# Side-chain replacements in a nanobody against a Burkholderiales thioesterase

Target thioesterase, possibly a single domain: MIFMKKHLFTGMKSAQRAIFSIATALILCTAPSAHAHGDPNDATTISAQDWVTWGEVVHGGFGSHIALGIRIGEDALKRLGAKRRDVEVTVTEGAKAPCACVADGITLATAASAGQRSLTVLPKSTDESFMAVIEIRKKKSDKAVTYRIPASAQAPLGNMNIGKSAAERFALVMNAPESSLYNISEKK

Starting nanobody: QVQLQESGGGLVQPGGSLRLSCAASGSFLSISAVGWYRQAPGKQRELVAAIGSSGITAYADSVKGRFTISRDNAKNTVYLQMNSLKPEDTAVYYCTALGKETMEFYWGQGTQVTVSS

Predicted starting complex, target first:
């Protein structure tokens, strides 16, 4: 189905149709309406507010762990040069992982899911040093990236929820230093 | 596969009301959430309201208190009740669904809402 490109409506009522009539029509802004990234299946076009809205209505709440999953998923798509639906995800939870909420966020950002057999949760590890280890692999490619969320991130992530709105939680997670949230390895 | 059909757009005076409808012609059980985007000329697309399969709703600040999203499961239809309309609400409104199993976004063709005296 190719409805997205037809429905993103490159209708050109923007200021870009304001031809610079003082000069000849030769000085047209050649920037096409394509600077509006209208494909919502491309995670880079989903705004921060949209992620909060979709997450809230799909999951019944929006916490720092869902926000972290979105951050990881978006980062992985950029690093791998992949679009939504173009990755496979493997999640290993640590011994004291509180919930599968990080995986929910990854599913939102990447479209990888158990129903499509593109997201797999492995048996829980006995290792207490991490909350989760997440491998994201580009389909039809050898490229992969691994995220390790250390157990030490548990308290900061919990603190980001206290007394905060969903939008504030998302902003805190998206602006947090990478090293406070996870370590990245780009290998098999 | 889900197809979405919007209806209910039109011309209305400021302060007036419109009710948009979004009918799903595929299996409604395969949808995790439905939302309404709008896009005015020269502006970025904005998600103004969404409703999940559990009935949880969310709204953009620009429409809170004026717009109400609801669903009628018997009719496989989602509604956007738009009250106290302002000229800045003028846009093409798109029904958008997030597939539960596919995690894809499906889009309707759009319906024009014009708020003008």
């Amino acid at each position: 189905m190719i409805f997205m490109k037809k429905h993103l409506f490159t209708g050109m009522k923007s200021a870009q149709r304001a031809i610079f009539s003082i000069a000849t029509a030769l000085i047209l802004c050649t920037a096409p309406s394509a600077h509006a990234h209208g494909d919502p299946n491309d995670a880079t076009t989903i705004s921060a507010q949209d992620w909060v809205t979709w997450g809230e209505v799909v999951h019944g709440g929006f916490g720092s762990h869902i926000a972290l999953g979105i951050r990881i998923g978006e980062d992985a798509l950029k690093r791998l040069g992949a679009k939504r639906r173009d990755v496979e995800v493997t999640v290993t939870e640590g011994a004291k992982a509180p919930c599968a909420c990080v995986a929910d966020g990854i599913t939102l950002a990447t479209a990888a899911s158990a129903g499509q057999r593109s997201l797999t949760v492995l048996p829980k590890s006995t290792d207490e040093s991490f909350m989760a280890v997440i491998e994201i692999r580009k389909k039809k490619s050898d490229k992969a990236v691994t995220y390790r969320i250390p157990a030490s991130a548990q308290a900061p992530l919990g603190n980001m929820n206290i007394g905060k709105s969903a939008a504030e939680r998302f902003a805190l997670v998206m602006n947090a230093p990478e090293s406070s949230l996870y370590n990245i390895s780009e290998k098999k | 596969q889900v197809q979405l059909q919007e209806s209910g757009g039109g011309l209305v005076q400021p302060g007036g009301s419109l009710r948009l409808s979004c009918a799903a012609s595929g299996s409604f059980l395969s949808i995790s959430a439905v939302g309404w985007y709008r896009q005015a000329p020269g502006k970025q697309r904005e998600l103004v309201a969404a409703i999940g399969s559990s009935g949880i709703t969310a709204y953009a600040d620009s429409v809170k208190g004026r717009f109400t999203i609801s669903r009628d499961n018997a009719k496989n239809t989602v509604y956007l009740q738009m009250n106290s309309l302002k000229p800045e609400d003028t846009a093409v409104y798109y029904c958008t669904a997030l597939g539960k199993e596919t995690m894809e976004f499906y889009w309707g063709q759009g319906t024009q809402v014009t708020v003008s005296s």

The site combined a helical face bearing target D50, T53, W54 and V57 with loops around target P40 and R84. The nanobody's framework and all three complementarity-determining regions (CDRs) met the helix, and CDR3 also reached the loops. All structures and binding outcomes here were computed rather than measured.

Numbering is sequential along each chain, not by an antibody scheme, and residues belong to the nanobody unless marked as the target's. Each variant was built on the template, the best design at that point.

## G to I at position 35, F to V at position 105

G35 in CDR1 grazed target W54, while F105 in CDR3 lay against target P40, W54 and R84 and hydrogen-bonded through its backbone to target N41. Once both replacements were in the sequence, predicted affinity was far lower. No reliable pose emerged, perhaps because isoleucine crowded the tryptophan or valine could not reproduce phenylalanine's fit.

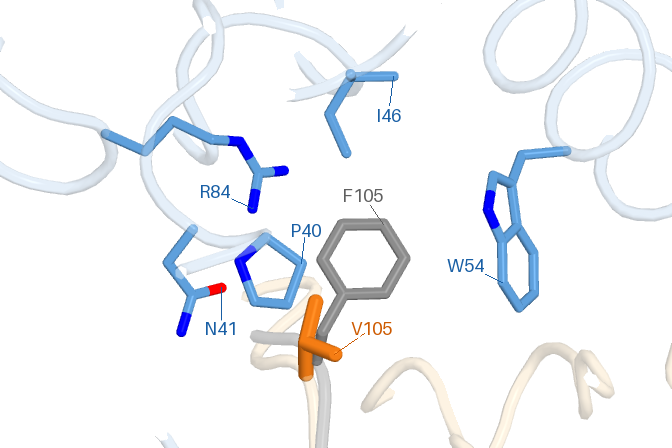
F to V at position 105 (old side chain gray, new orange), with target P40, W54 and R84 in blue. Each close-up shows one of several predicted models, with close polar atoms joined by dashes; the description keeps to bonds found in a majority of the models.

## A to W at position 33, V to E at position 34, E to S at position 101

In CDR1, A33 rested on target W54 and V34 brushed it; in CDR3, the E101 backbone hydrogen-bonded to target Q116. In silico, affinity declined sharply relative to the template. The nanobody could not be placed confidently, possibly because tryptophan overfilled a space suited to alanine.

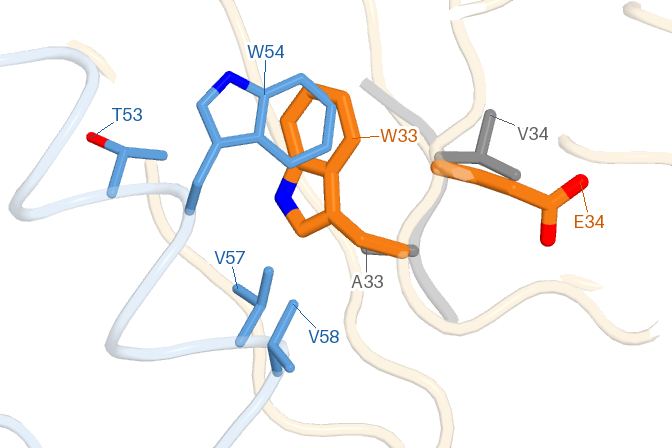
A to W at position 33 and V to E at position 34, near target W54 and V57.

## A to V at position 33, A to I at position 58

A33 contacted target W54, and A58 in CDR2 skimmed target T53, E56 and V57. With both enlarged, the modelled complex seemed far more loosely bound. Its geometry was uncertain; even valine may have been too bulky at position 33.

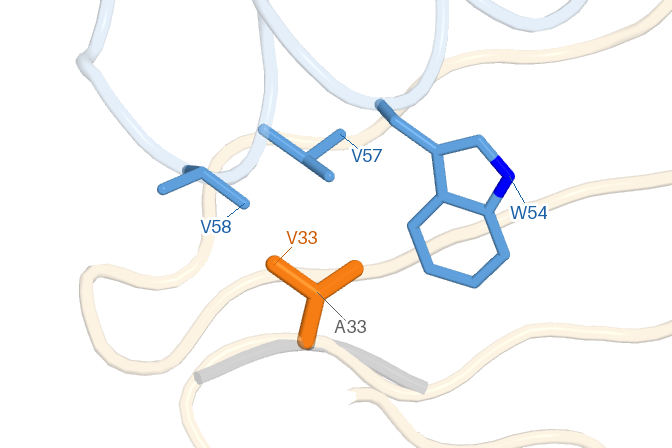
A to V at position 33, beside target W54, V57 and V58.

## I to K at position 31, A to N at position 58

I31 in CDR1 had no persistent target contact, and A58 only skimmed the helix. With these replacements engineered in, the nanobody was predicted to be a tighter partner, and it became the template. The pose shifted, and N58 lay against target T53 and hydrogen-bonded to target E56. These contacts plausibly helped, although K31, which made none steadily, was not tested separately.

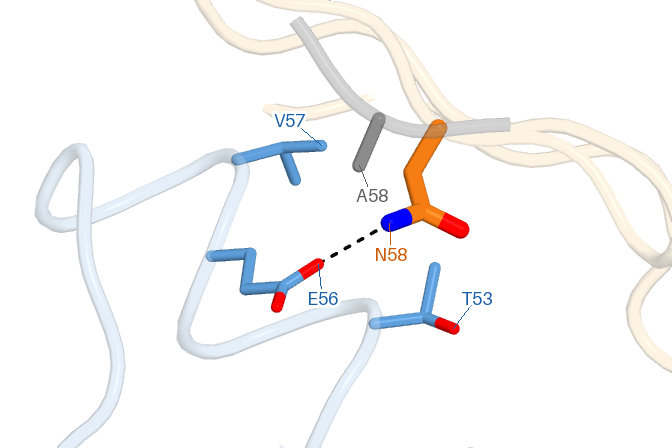
A to N at position 58, beside target T53, E56 and V57.

## G to A at position 52, E to S at position 101, F to Y at position 105

G52 in CDR2 grazed target V57, the E101 backbone bonded to target Q116, and F105 nestled against target I46, W54 and R84. When it came to this trio, computed binding got much worse. No dependable pose was found; an added methyl at 52 or hydroxyl at 105 may have lacked room.

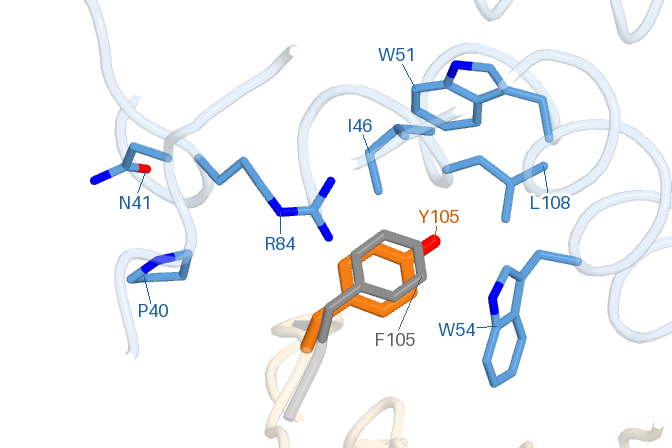
F to Y at position 105, among target I46, W51, W54 and R84.

## I to L at position 56, F to Q at position 105

I56 in CDR2 leaned on target V57, and F105 on target I46, W54 and R84. If tested, this variant would be expected to finish far behind the template. Its placement was unresolved, perhaps because polar glutamine substituted poorly for a ring in largely hydrophobic surroundings.

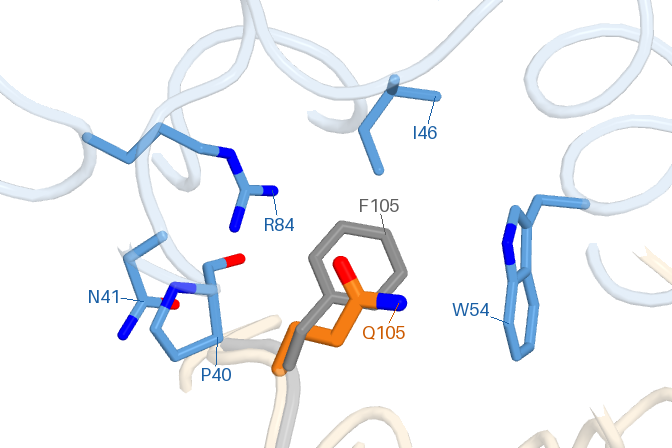
F to Q at position 105, near target I46, W54 and R84.

## A to V at position 33, N to Y at position 58

A33 sat against target W54, while N58 touched target T53 and hydrogen-bonded to target E56. Once both were replaced, predicted affinity was much lower, with no trustworthy pose. Valine's recurrence suggested crowding at position 33, though tyrosine could also have contributed.

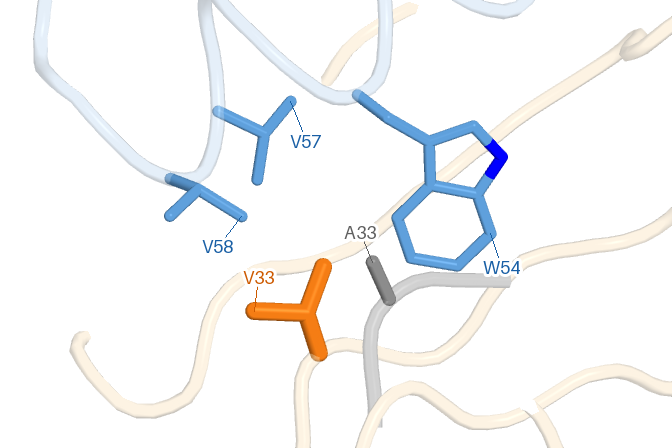
A to V at position 33, with target W54, V57 and V58.

## A to P at position 50, G to L at position 52, T to S at position 57

Within CDR2, A50 pressed against target V57, which G52 and T57 touched lightly. In silico, affinity fell far below the template's. No clear binding mode remained; proline may have distorted the backbone, or leucine obstructed the helix.

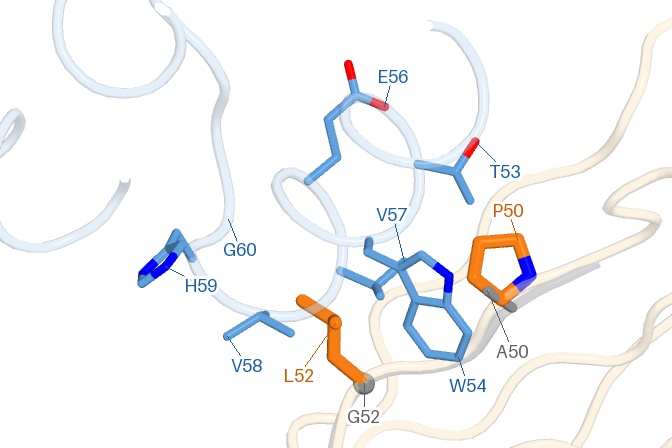
A to P at position 50 and G to L at position 52, around target V57.

## G to I at position 35, I to T at position 56

G35 just reached target W54, and I56 rested on target V57. With this pair, the predicted complex seemed much more loosely bound and lacked a definite pose. Isoleucine at 35 had again accompanied a large loss, suggesting limited space, but polar threonine could also have weakened hydrophobic packing.

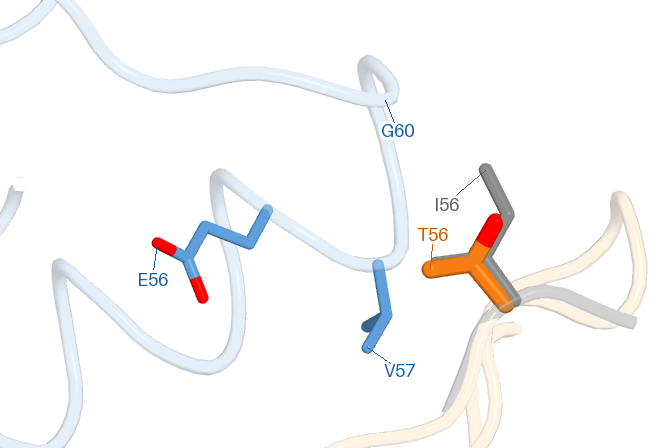
I to T at position 56, beside target E56, V57 and G60.

## G to D at position 52, L to G at position 98

G52 brushed target V57, and L98 in CDR3 lay against target W54. Engineered this way, the nanobody was a looser predicted partner. It adopted a different pose in which neither new residue kept a target contact. Removing leucine probably cost hydrophobic packing, and aspartate may have been unfavorable beside valine.

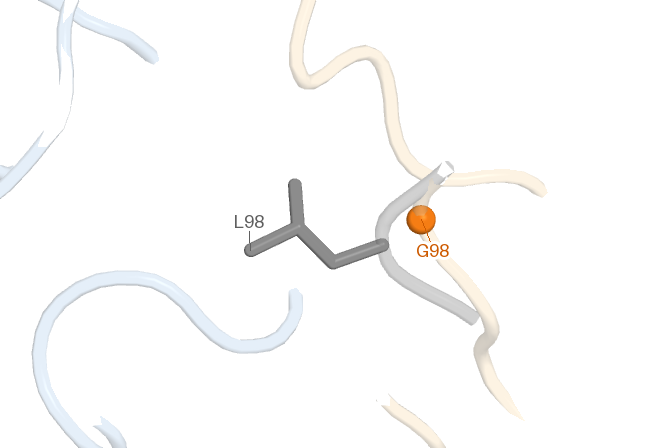
L to G at position 98, with no target residue near enough to draw.

## S to N at position 54, G to Y at position 99, E to R at position 104

S54 in CDR2 and G99 in CDR3 lacked stable contacts, whereas E104 touched target N41 and formed a salt bridge with target R85. For this combination, computed binding got better, and the variant became the template. In a shifted pose, N54 grazed target V57, Y99 made no lasting contact, and R104 lay against target N41 and R85. The contacts did not explain the gain, since neighboring positive charges had replaced a salt bridge.

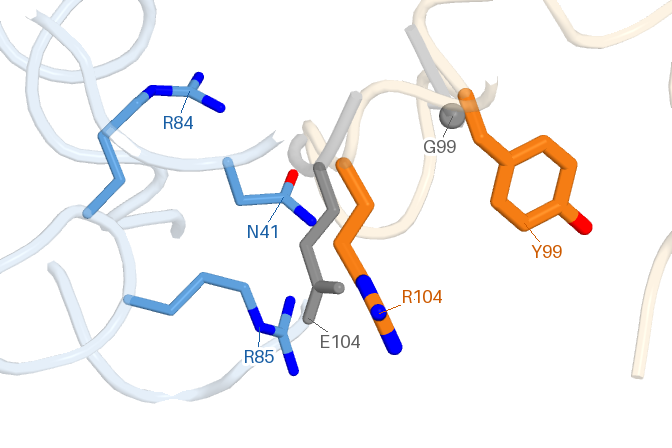
E to R at position 104 and G to Y at position 99, with target N41, R84 and R85.

## G to A at position 52, T to V at position 102

G52 skimmed target V57; T102 in CDR3 touched target Q116 and hydrogen-bonded through its backbone to target R85. In a test, this variant would be expected to trail the template badly. No credible pose emerged; position 52 may have required glycine's compactness, or position 102 threonine's polarity.

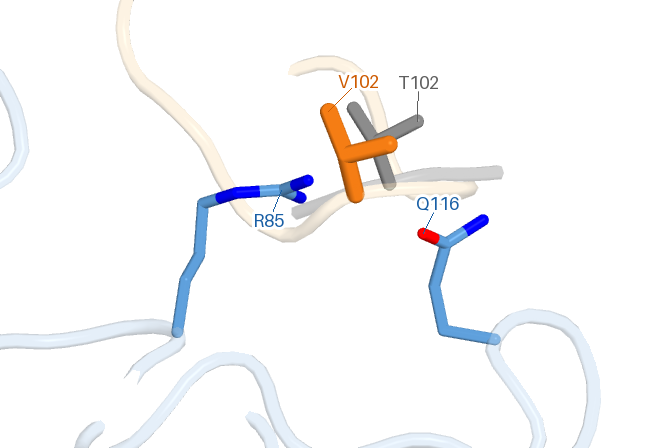
T to V at position 102, beside target R85 and Q116.

## A to Y at position 50, N to Q at position 54

A50 abutted target V57, which N54 scarcely reached. Once these replacements were introduced, predicted affinity was far lower. The pose was undetermined, plausibly because tyrosine could not fit where a methyl group had met the helix.

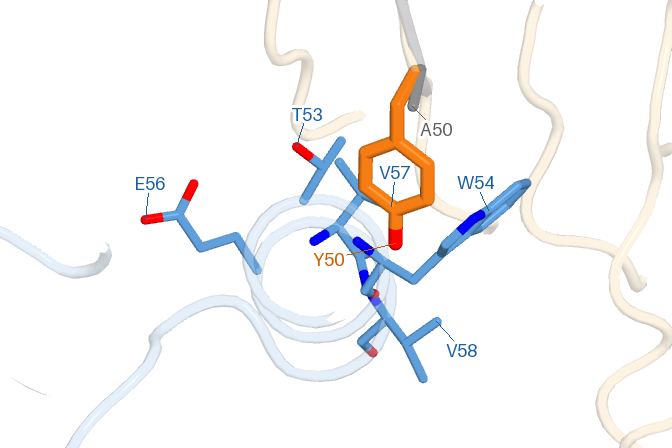
A to Y at position 50, near target T53, W54 and V57.

## N to M at position 58, M to F at position 103

N58 engaged target T53 and E56, and M103 in CDR3 lay against target T107, L108 and A111. In silico, affinity was roughly on par with the template, which was retained. The pose shifted: M58 traded the hydrogen bond for packing along target T53, E56 and V57, while F103 met target T107, A111 and S113 and kept the backbone bond to target R84. R104 lost its packing against target R85, so gains and losses may have balanced.

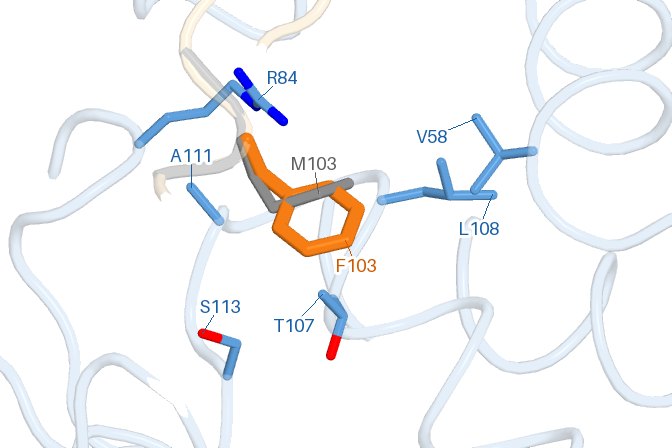
M to F at position 103, among target T107, L108, A111 and S113.

## R to K at position 104, F to N at position 105

R104 contacted target N41 and R85, and F105 sat among target P40, I46, W51, W54 and R84. With both replaced, the modelled complex seemed more loosely bound. In a different pose, K104 had no steady partner and N105 hydrogen-bonded to the backbone of target G163 and K164. Losing phenylalanine probably released CDR3 from its pocket.

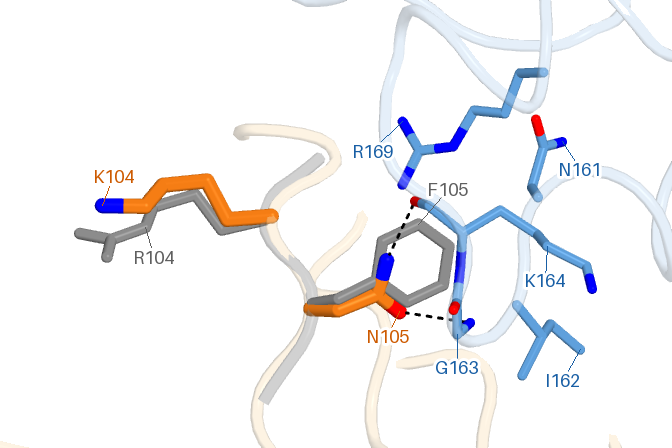
R to K at position 104 and F to N at position 105, with target G163 and K164.

## A to E at position 33, G to D at position 52

A33 rested on target W54, and G52 grazed target V57. Carrying both acids, the nanobody was predicted to be a far looser partner. It found no reliable placement, probably because larger, charged side chains suited this close, nonpolar surface poorly.

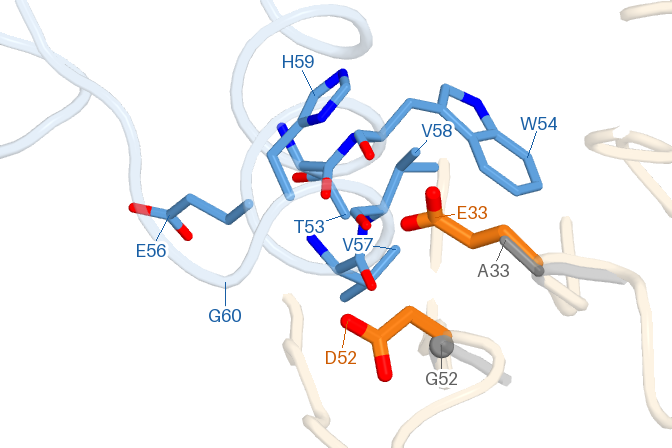
A to E at position 33 and G to D at position 52, near target W54 and V57.

## I to V at position 56, N to M at position 58

I56 touched target G60, and N58 engaged target T53 and E56. As for this pair, predicted binding stayed about where it was, and the template was kept. V56 met target V57, and M58 stretched along target T53, E56 and V57, perhaps offsetting the lost hydrogen bond.

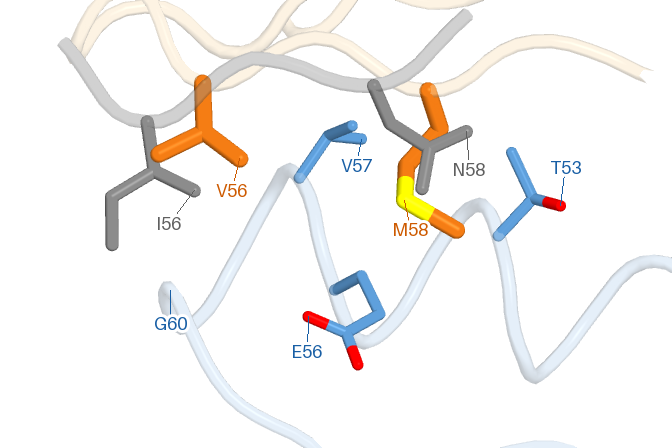
I to V at position 56 and N to M at position 58, with target T53, E56, V57 and G60.

## The final design and the target's preferences

Best design overall: QVQLQESGGGLVQPGGSLRLSCAASGSFLSKSAVGWYRQAPGKQRELVAAIGSNGITNYADSVKGRFTISRDNAKNTVYLQMNSLKPEDTAVYYCTALYKETMRFYWGQGTQVTVSS

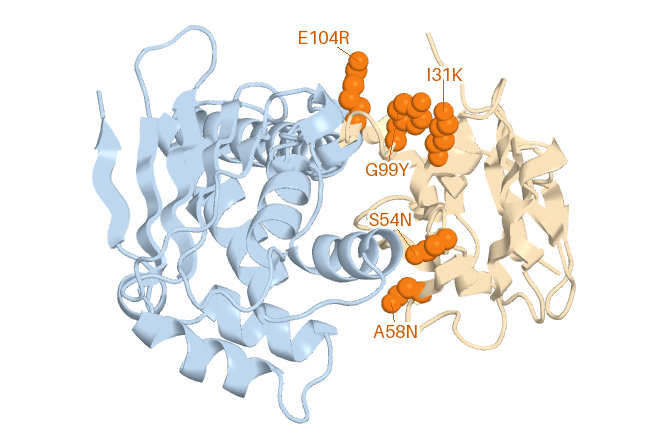
The final complex, with the target pale blue, the nanobody pale orange and replaced side chains as orange spheres.

This design carried I to K at position 31, S to N at position 54, A to N at position 58, G to Y at position 99 and E to R at position 104. It was predicted to bind far better than the starting nanobody, through a confidently modelled interface.

The predictions favored close packing around target W54 by A33, L47, T96, L98 and F105, with framework Y37 hydrogen-bonding to target D50 and W54. CDR3 held the target loops through backbone hydrogen bonds at positions 102, 103 and 105. Position 103 accommodated hydrophobic methionine or phenylalanine, position 56 isoleucine or valine, and position 58 either hydrogen-bonding asparagine or flexible methionine. A salt bridge at position 104 appeared dispensable.

Because replacements always came together, individual effects remained inferences. Even so, the predictions consistently favored keeping phenylalanine at position 105 and the small residues A33, G35, A50 and G52, avoiding added bulk or negative charge where they faced target W54 and V57.